# Shaping a helical minibinder for an archaeal elongation factor

The starting design is a 63-residue minibinder with two helices, and it has no reliably predicted resting place on its target, a transcription elongation factor from Thermoprotei.

Target sequence: MGRRKKRKKVVPKVVKRLPKIFLCPNCGRQSLSIAMTPIEGSDYSEAVARCGECGLCIKVVVPKLYQPVDAYGKVIDIFESFEGDIEEAISRNECIGGGANTNEPGESGEVPP

Starting design: SLEEIEKILDEIKKILIRIVDIIVQQMDGYSEIEKKQIKIILTVYIRRYIKRLKKEVKELMNN

Here is the predicted structure of the unmutated complex.
């Protein structure tokens, strides 16, 4: 029912820690963790979503101020738009995504595909 | 043949997922994240169901 209080920008030592475990778009279990790592020298972070149950791995570059819940929406979008074999990528321990903006953020004239 | 049945089951899976997408797009009162999560739940159920059907068909045909 409503998402009343999701982002707590306040003290991190709250009674209830914000969950970093989300519903996995591949297996449907509550087992997708998202780790955010700032990219040095930029206003972006790399979000790495991993499912401990099925082995799904998705990487996406997001704005630095994103919280894991904000990155989760992008992770779902990448999963839903992936046209390859998900199970093959999982079996090879490969992460999906990363092509959205792993580089070329300063060059103009690019048209999205 | 078993390959023909599995192909048909894959097509059924795709159709069911398309139906879910249509239903979710028409839902009011949900945020975009909520719609994505509902779609995940239904889609995972469909994928699991089709996978189970494929397994049962293999057992019935190969004994």
């Amino acid at each position: 029912m409503g998402r009343r209080k999701k982002r707590k920008k306040v003290v991190p030592k709250v009674v209830k820690r914000l969950p970093k475990i989300f519903l996995c778009p591949n297996c449907g279990r509550q087992s997708l963790s998202i780790a955010m790592t700032p990219i040095e020298g930029s206003d972006y972070s790399e979000a790495v979503a991993r499912c401990g149950e099925c082995g799904l791995c998705i990487k996406v570059v997001v704005p630095k101020l994103y919280q894991p819940v904000d990155a989760y929406g992008k992770v779902i979008d990448i999963f839903e738009s992936f046209e390859g074999d998900i199970e093959e990528a999982i079996s090879r321990n490969e992460c999906i995504g990363g092509g959205a903006n792993t580089n070329e953020p300063g060059e103009s004239g690019e048209v999205p595909p | 043949s078993l390959e023909e049945i599995e192909k048909i089951l894959d097509e059924i899976k795709k159709i069911l997922i398309r139906i879910v997408d249509i239903i979710v797009q028409q839902m009011d009162g949900y945020s975009e994240i909520e719609k994505k999560q509902i779609k995940i739940i239904l889609t995972v159920y469909i994928r699991r169901y089709i996978k189970r059907l494929k397994k049962e068909v293999k057992e019935l045909m190969n004994n």

All structures and outcomes here come from computer prediction, with nothing measured. Each design adds binder mutations to the running best and replaces it only by doing better.

## The near end of the second helix

Is the Glu32Arg variant predicted to retain, exceed or fall short of the starting design's binding?

Result: It exceeds it and becomes the running best. The binder now settles into a pose, but Arg32, early in the second helix, holds no steady contact, so the contacts leave the gain unexplained.

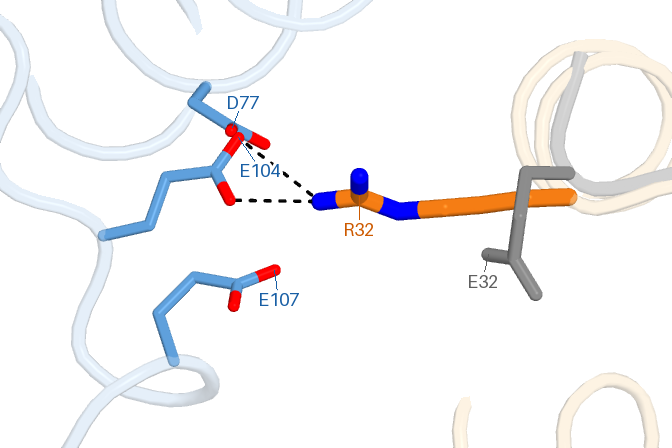
Glu32Arg with target Asp77, Glu104 and Glu107, the old binder laid onto the new pose (old side chain gray, new orange, target residues blue). These views use one predicted model apiece and draw its polar contacts as dashes; some don't hold up in repeat predictions, and the text doesn't count them.

Do Ile33Leu, Lys36Leu and Ile40Val together tighten or loosen the modelled complex?

Result: They tighten it greatly, and all three are carried forward. The pose shifts. Leu33 adds target Phe22 to its contacts with Val69 and Tyr72. Leu36 gives up lysine's salt bridge to target Asp77 and lies against Tyr72, Gly73 and Ile76, while Val40 keeps target Leu23, Pro25 and Ile76. Binder Arg32 now pairs with target Asp70. A better hydrophobic fit is plausible, though no single mutation can take the credit.

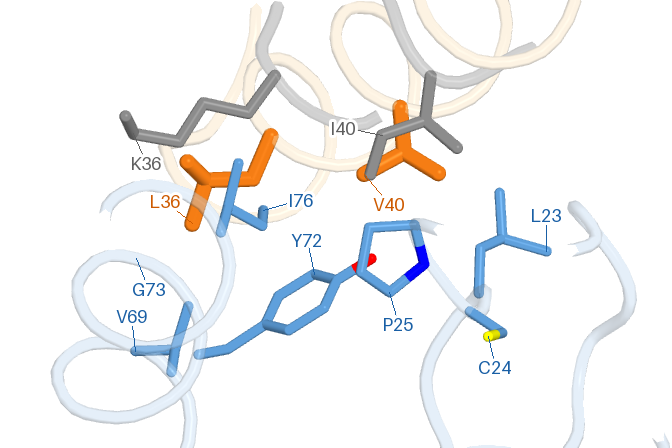
Ile40Val and Lys36Leu with target Leu23, Pro25, Tyr72, Gly73 and Ile76.

## The middle of the second helix

Would Val40Phe be expected to disrupt binding?

Result: Yes, severely. Val40 nestles between the target's strand residue Leu23, loop residue Pro25 and helix residue Ile76. With phenylalanine, no dependable pose remains, suggesting that the ring is too large for this space.

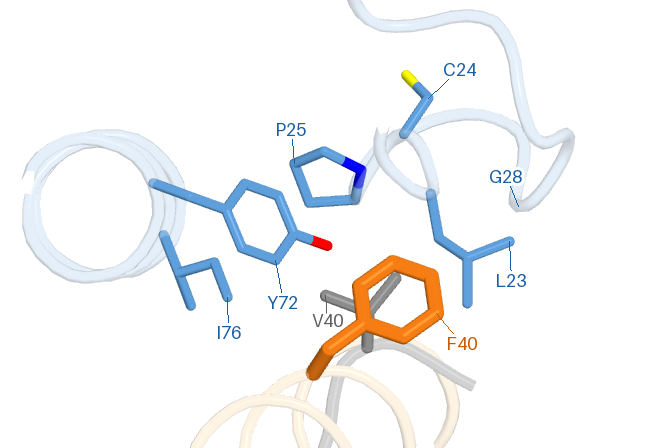
Val40Phe with target Leu23, Pro25, Tyr72 and Ile76.

How does the predicted binding of Val40Leu compare with that of the running best?

Result: It falls far short, and the pose again becomes uncertain. Leucine is only one carbon larger than valine, but it branches farther from the backbone. Since the equally large isoleucine allowed a pose earlier, shape probably matters as well as size.

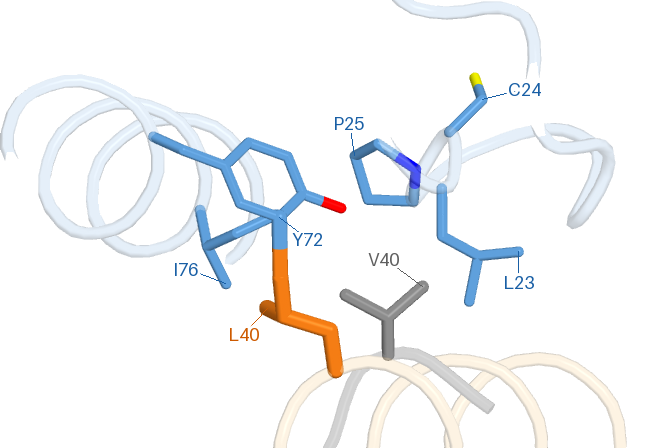
Val40Leu with target Leu23, Pro25, Tyr72 and Ile76.

In the model, do Lys13Ser, Arg32Asp and Leu36Lys strengthen or weaken the complex?

Result: They weaken it greatly, leaving no trustworthy pose. Lys13, in the first helix, had no steady contact to lose. Asp32 replaces the partner of target Asp70 with a like charge, and Lys36 puts a charge where leucine covered a nonpolar surface. Either could be costly.

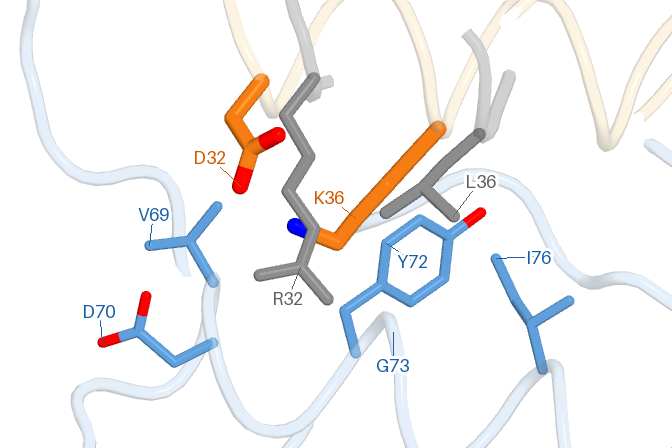
Leu36Lys and Arg32Asp with target Val69, Asp70, Tyr72, Gly73 and Ile76.

## The flanks of the second helix

Would Arg47Pro disturb the predicted binding?

Result: Yes, greatly. Arg47 hydrogen-bonds to target Asn26 and rests on Phe79, and proline does neither. Binder Val44 also loses target Gly28. Proline lacks the backbone hydrogen that a helix needs, so distortion may add to the cost.

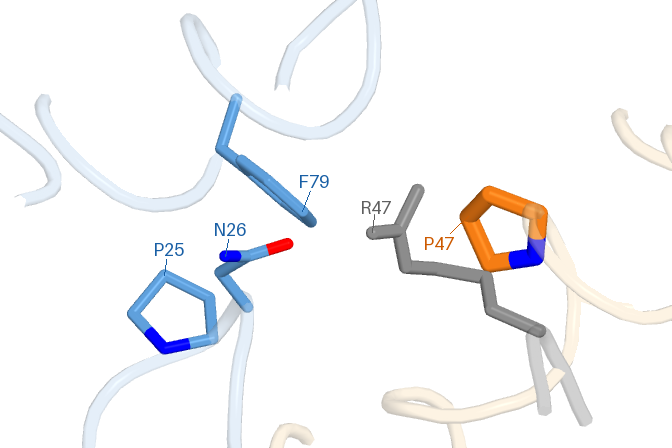
Arg47Pro with target Pro25, Asn26 and Phe79.

Is a design with Leu33Phe, Lys39Glu and Arg48Asn predicted to match, surpass or trail the running best?

Result: It trails it. Phe33 reaches target Pro19 but leaves Tyr72. Lys39 lay on target Ile76 and paired with Glu80, whereas Glu39 faces that acid with its own negative charge. Asn48 loses arginine's hydrogen bond to the backbone of target Cys27. All three may contribute.

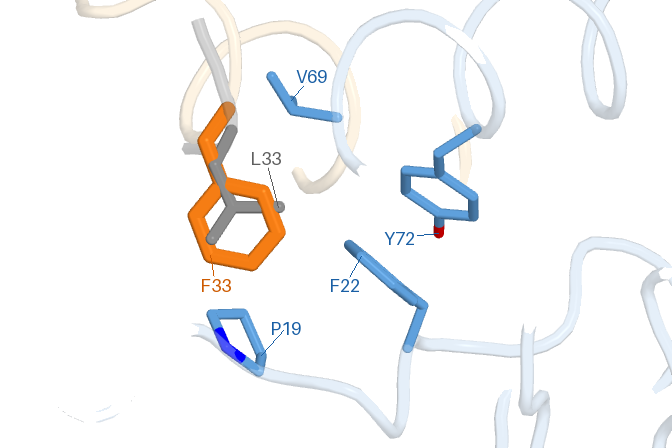
Leu33Phe with target Pro19, Phe22, Val69 and Tyr72.

Does Arg32Glu tighten or loosen the computed complex?

Result: It loosens it. The salt bridge to target Asp70 disappears, and binder Lys39 slips off target Ile76. This mutation stands alone, so it is good evidence that a positive charge suits position 32 better than a negative one.

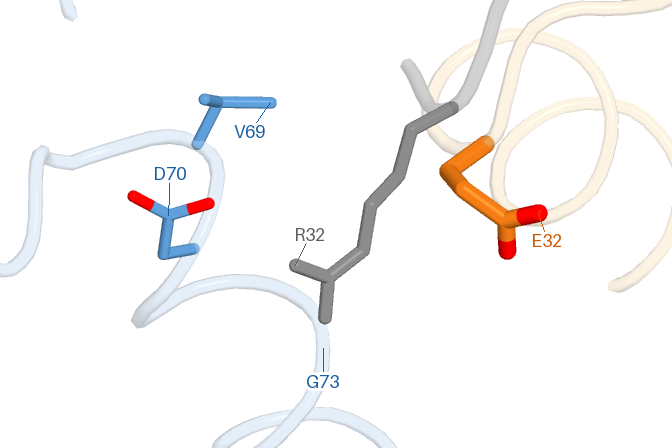
Arg32Glu with target Val69, Asp70 and Gly73.

## Along the target's helix

Would Leu33Met, Leu36Ile and Lys39Tyr be expected to upset binding?

Result: Yes, badly. Met33 keeps leucine's partners, and Tyr39 trades the salt bridge with target Glu80 for a hydrogen bond and packing. Ile36 holds target Tyr72 but loses Gly73 and Ile76. Glycine leaves a hollow on a helix surface, which leucine may fill better than isoleucine, although this design cannot isolate that effect.

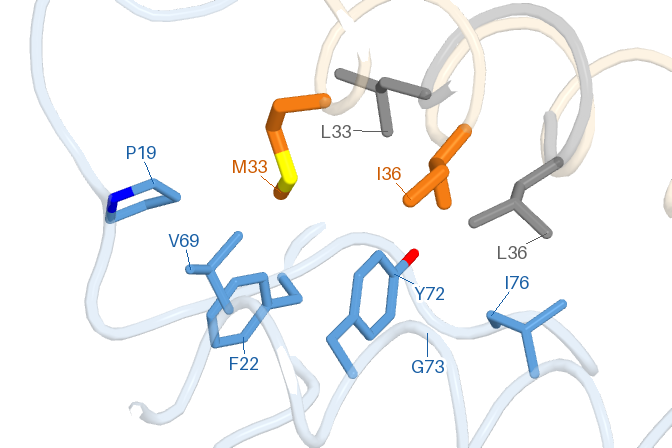
Leu33Met and Leu36Ile with target Phe22, Val69, Tyr72, Gly73 and Ile76.

Does Lys39Leu retain, exceed or fall short of the running best's predicted binding?

Result: It roughly retains it, so lysine stays. Leu39 only grazes target Ile76 and cannot pair with Glu80, so lysine's salt bridge seems to add little overall. Binder Asp21 also no longer sits close to target Glu80, and relief of that repulsion may offset the loss.

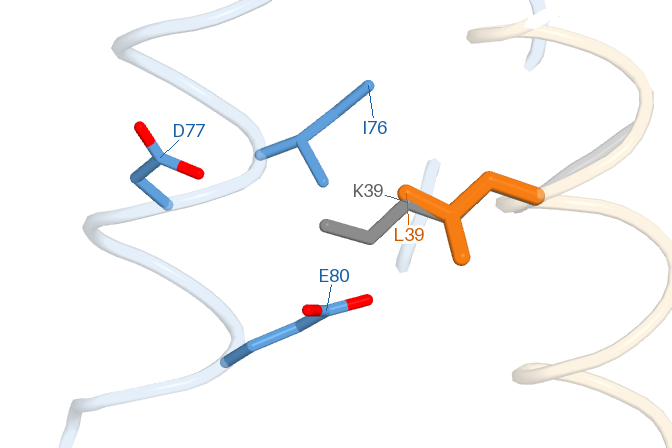
Lys39Leu with target Ile76, Asp77 and Glu80.

Do Leu33Gly, Gln37Phe and Ile41Leu make the modelled complex tighter or looser?

Result: Much looser. Positions 37 and 41 touch target Leu23 both before and after. Gly33, lacking a side chain, abandons target Phe22 and Tyr72 and only brushes Val69. Lost packing and glycine's poor helix-forming tendency make it the likeliest cause, though it is not tested alone.

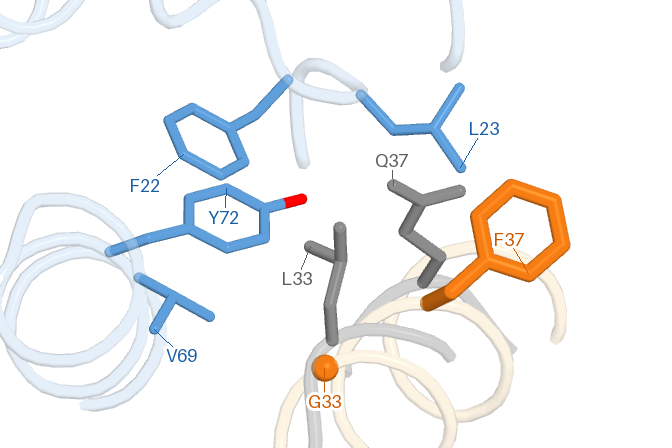
Leu33Gly and Gln37Phe with target Phe22, Leu23, Val69 and Tyr72.

Would Lys39Arg disrupt binding in the model?

Result: No, it enhances binding and joins the running best. Arg39 keeps target Ile76 and forms salt bridges with both Asp77 and Glu80, where lysine reached only Glu80. Its broad, charged tip appears well suited to spanning two acids one helical turn apart. Binder Ile17 also comes to rest against target Glu80.

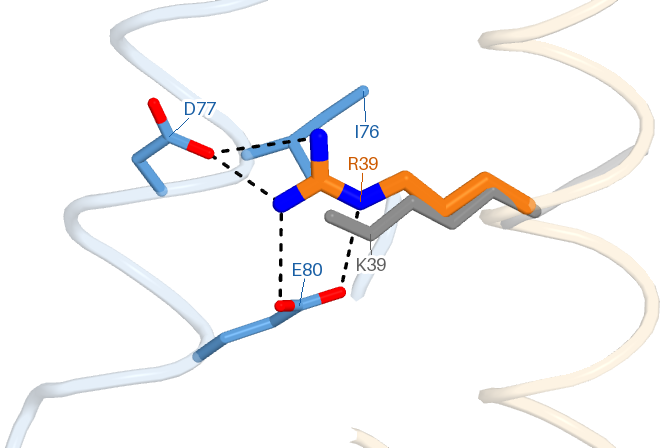
Lys39Arg with target Ile76, Asp77 and Glu80.

With Leu36Lys, Arg39Lys and Val57Ile, is binding predicted to hold, rise or fall?

Result: It falls sharply. Lys36 keeps target Tyr72 and Gly73 but loses Ile76, and Lys39 holds Glu80 while losing both Ile76 and Asp77. Position 57 has no steady contact either way. Undoing the arginine gain probably explains part of the drop, and uncovering target Ile76 may explain more.

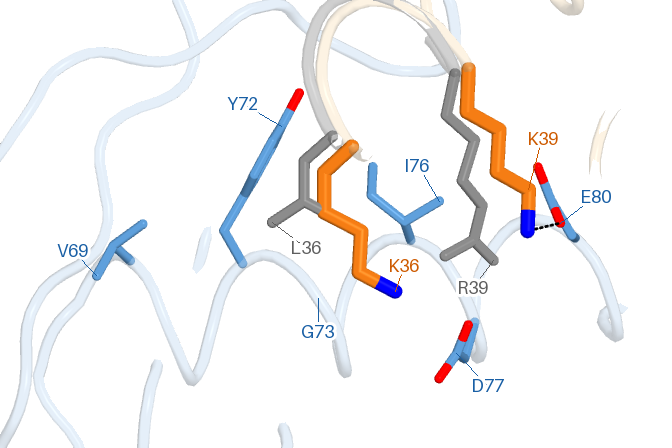
Leu36Lys and Arg39Lys with target Tyr72, Gly73, Ile76, Asp77 and Glu80.

Do Leu36Lys and Arg39Lys, this time with Leu42Phe, tighten or loosen the predicted complex?

Result: They loosen it greatly, and the binder's placement becomes uncertain. Leu42 had no steady contact with the target. Both designs sharing these lysines fare poorly, which points toward that pair without clearing Phe42.

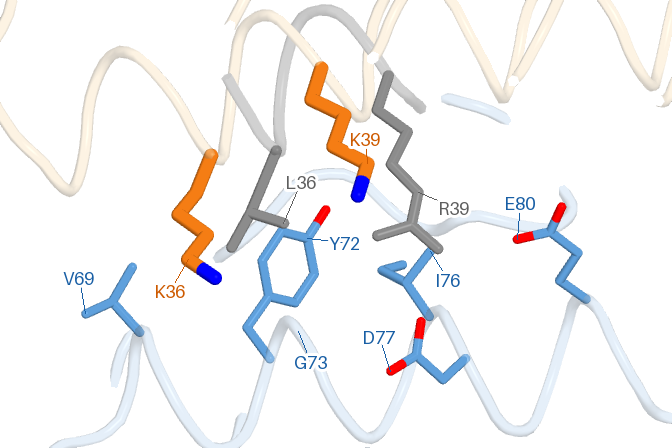
Leu36Lys and Arg39Lys with target Tyr72, Gly73, Ile76, Asp77 and Glu80.

## The hydrophobic patch and its rim

Would Lys14Thr, Asp21Glu and Val40Ile be expected to impair binding?

Result: Yes, severely. In the first helix, Thr14 loses lysine's salt bridge to target Glu83, and Glu21 leaves a negative charge near target Glu80. Ile40 touches the same residues as valine, but its extra carbon may crowd them. The effects cannot be separated.

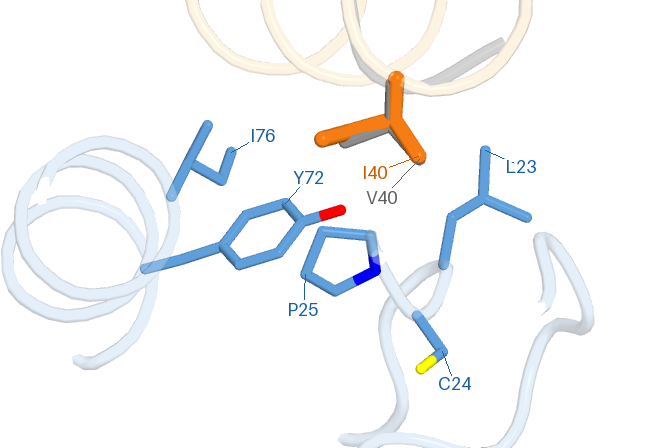
Val40Ile with target Leu23, Pro25, Tyr72 and Ile76.

Does the design with Leu36Tyr, Arg47Lys and Arg48Ile equal, beat or lag the running best in predicted binding?

Result: It lags far behind. Tyr36 keeps leucine's partners and adds target Val69, so touching more residues is no guarantee of a better design. Lys47 trades packing on target Phe79 for hydrogen bonds to Asn26, and Ile48 loses the bond to target Cys27's backbone. A bulky ring or the altered loop contacts could be responsible.

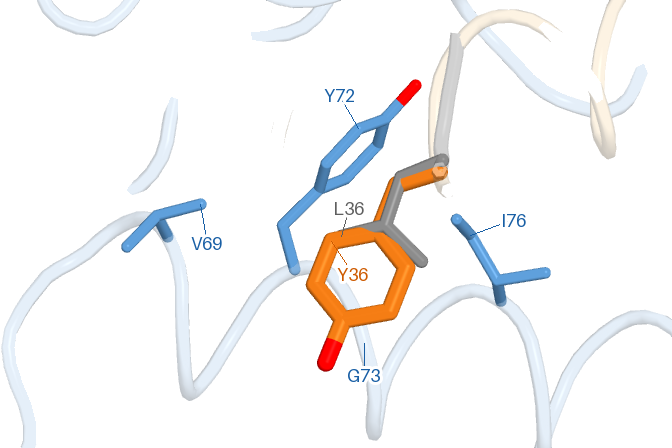
Leu36Tyr with target Val69, Tyr72, Gly73 and Ile76.

In the model, does Leu33Asp strengthen or weaken the complex?

Result: It weakens it greatly. Leucine sits snugly against target Phe22, Val69 and Tyr72, whereas aspartate only skims Arg17, Pro19, Phe22 and Val69. A short, charged side chain is probably a poor match for this oily surface.

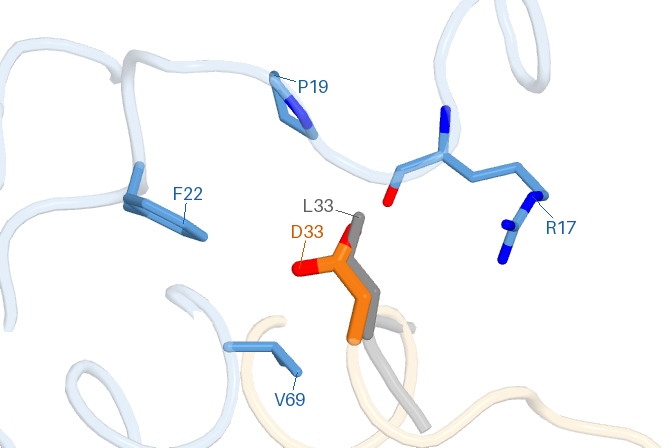
Leu33Asp with target Arg17, Pro19, Phe22 and Val69, the old binder laid onto the new pose.

Would Arg32Lys disturb the computed binding?

Result: No, binding looks about the same, and arginine stays. Lys32 preserves the salt bridge to target Asp70 and also leans on Val69. The positive charge seems to matter more here than which residue supplies it.

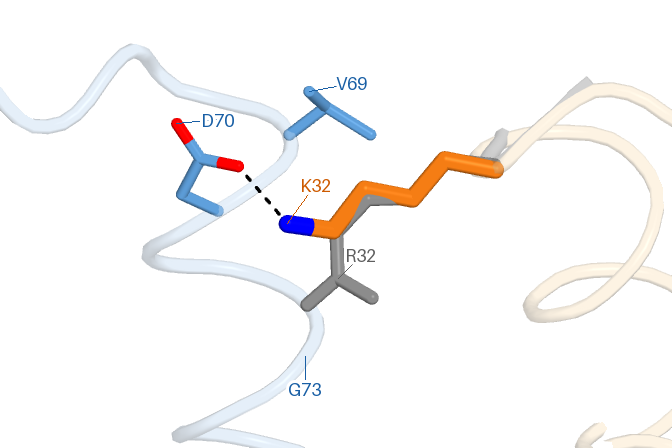
Arg32Lys with target Val69, Asp70 and Gly73.

## What this target wants from a binder

The best design carries Glu32Arg, Ile33Leu, Lys36Leu, Lys39Arg and Ile40Val. It has a confidently modelled interface and is predicted to bind far better than the start.

Final design: SLEEIEKILDEIKKILIRIVDIIVQQMDGYSRLEKLQIRVILTVYIRRYIKRLKKEVKELMNN

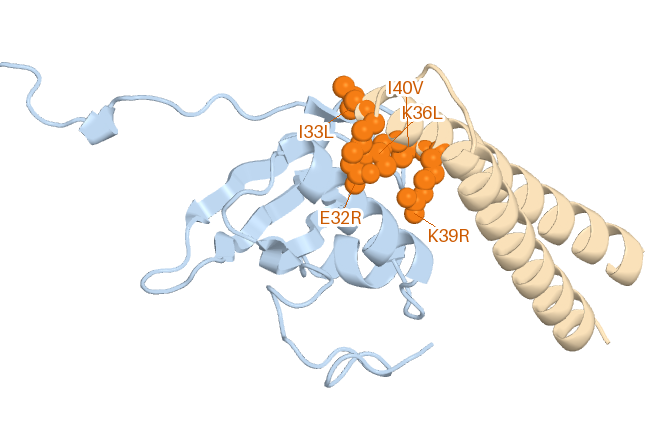
The whole final complex, target pale blue and binder pale orange, with side chains that differ from the start as orange spheres.

The predictions favor a hydrophobic stripe along the binder's second helix: leucine at 33 against target Phe22, Val69 and Tyr72, leucine at 36 over Tyr72, Gly73 and Ile76, and a compact valine at 40 among Leu23, Pro25 and Ile76. The preference at 36 is less certain, because that position never changes alone.

Beside this stripe, they favor positive charges facing the target's acids: arginine or lysine at 32 for Asp70, and arginine at 39 for Asp77 and Glu80. Binder Arg47 and Arg48, which touch target Phe79 and the Cys27 backbone, and Lys14, which pairs with target Glu83, seem worth keeping, although the evidence for each is confounded.

The predictions argue most directly against leucine or phenylalanine at 40, aspartate at 33, glutamate at 32 and proline at 47. Designs with glycine at 33 or lysine at 36 also fare poorly, though always alongside other mutations.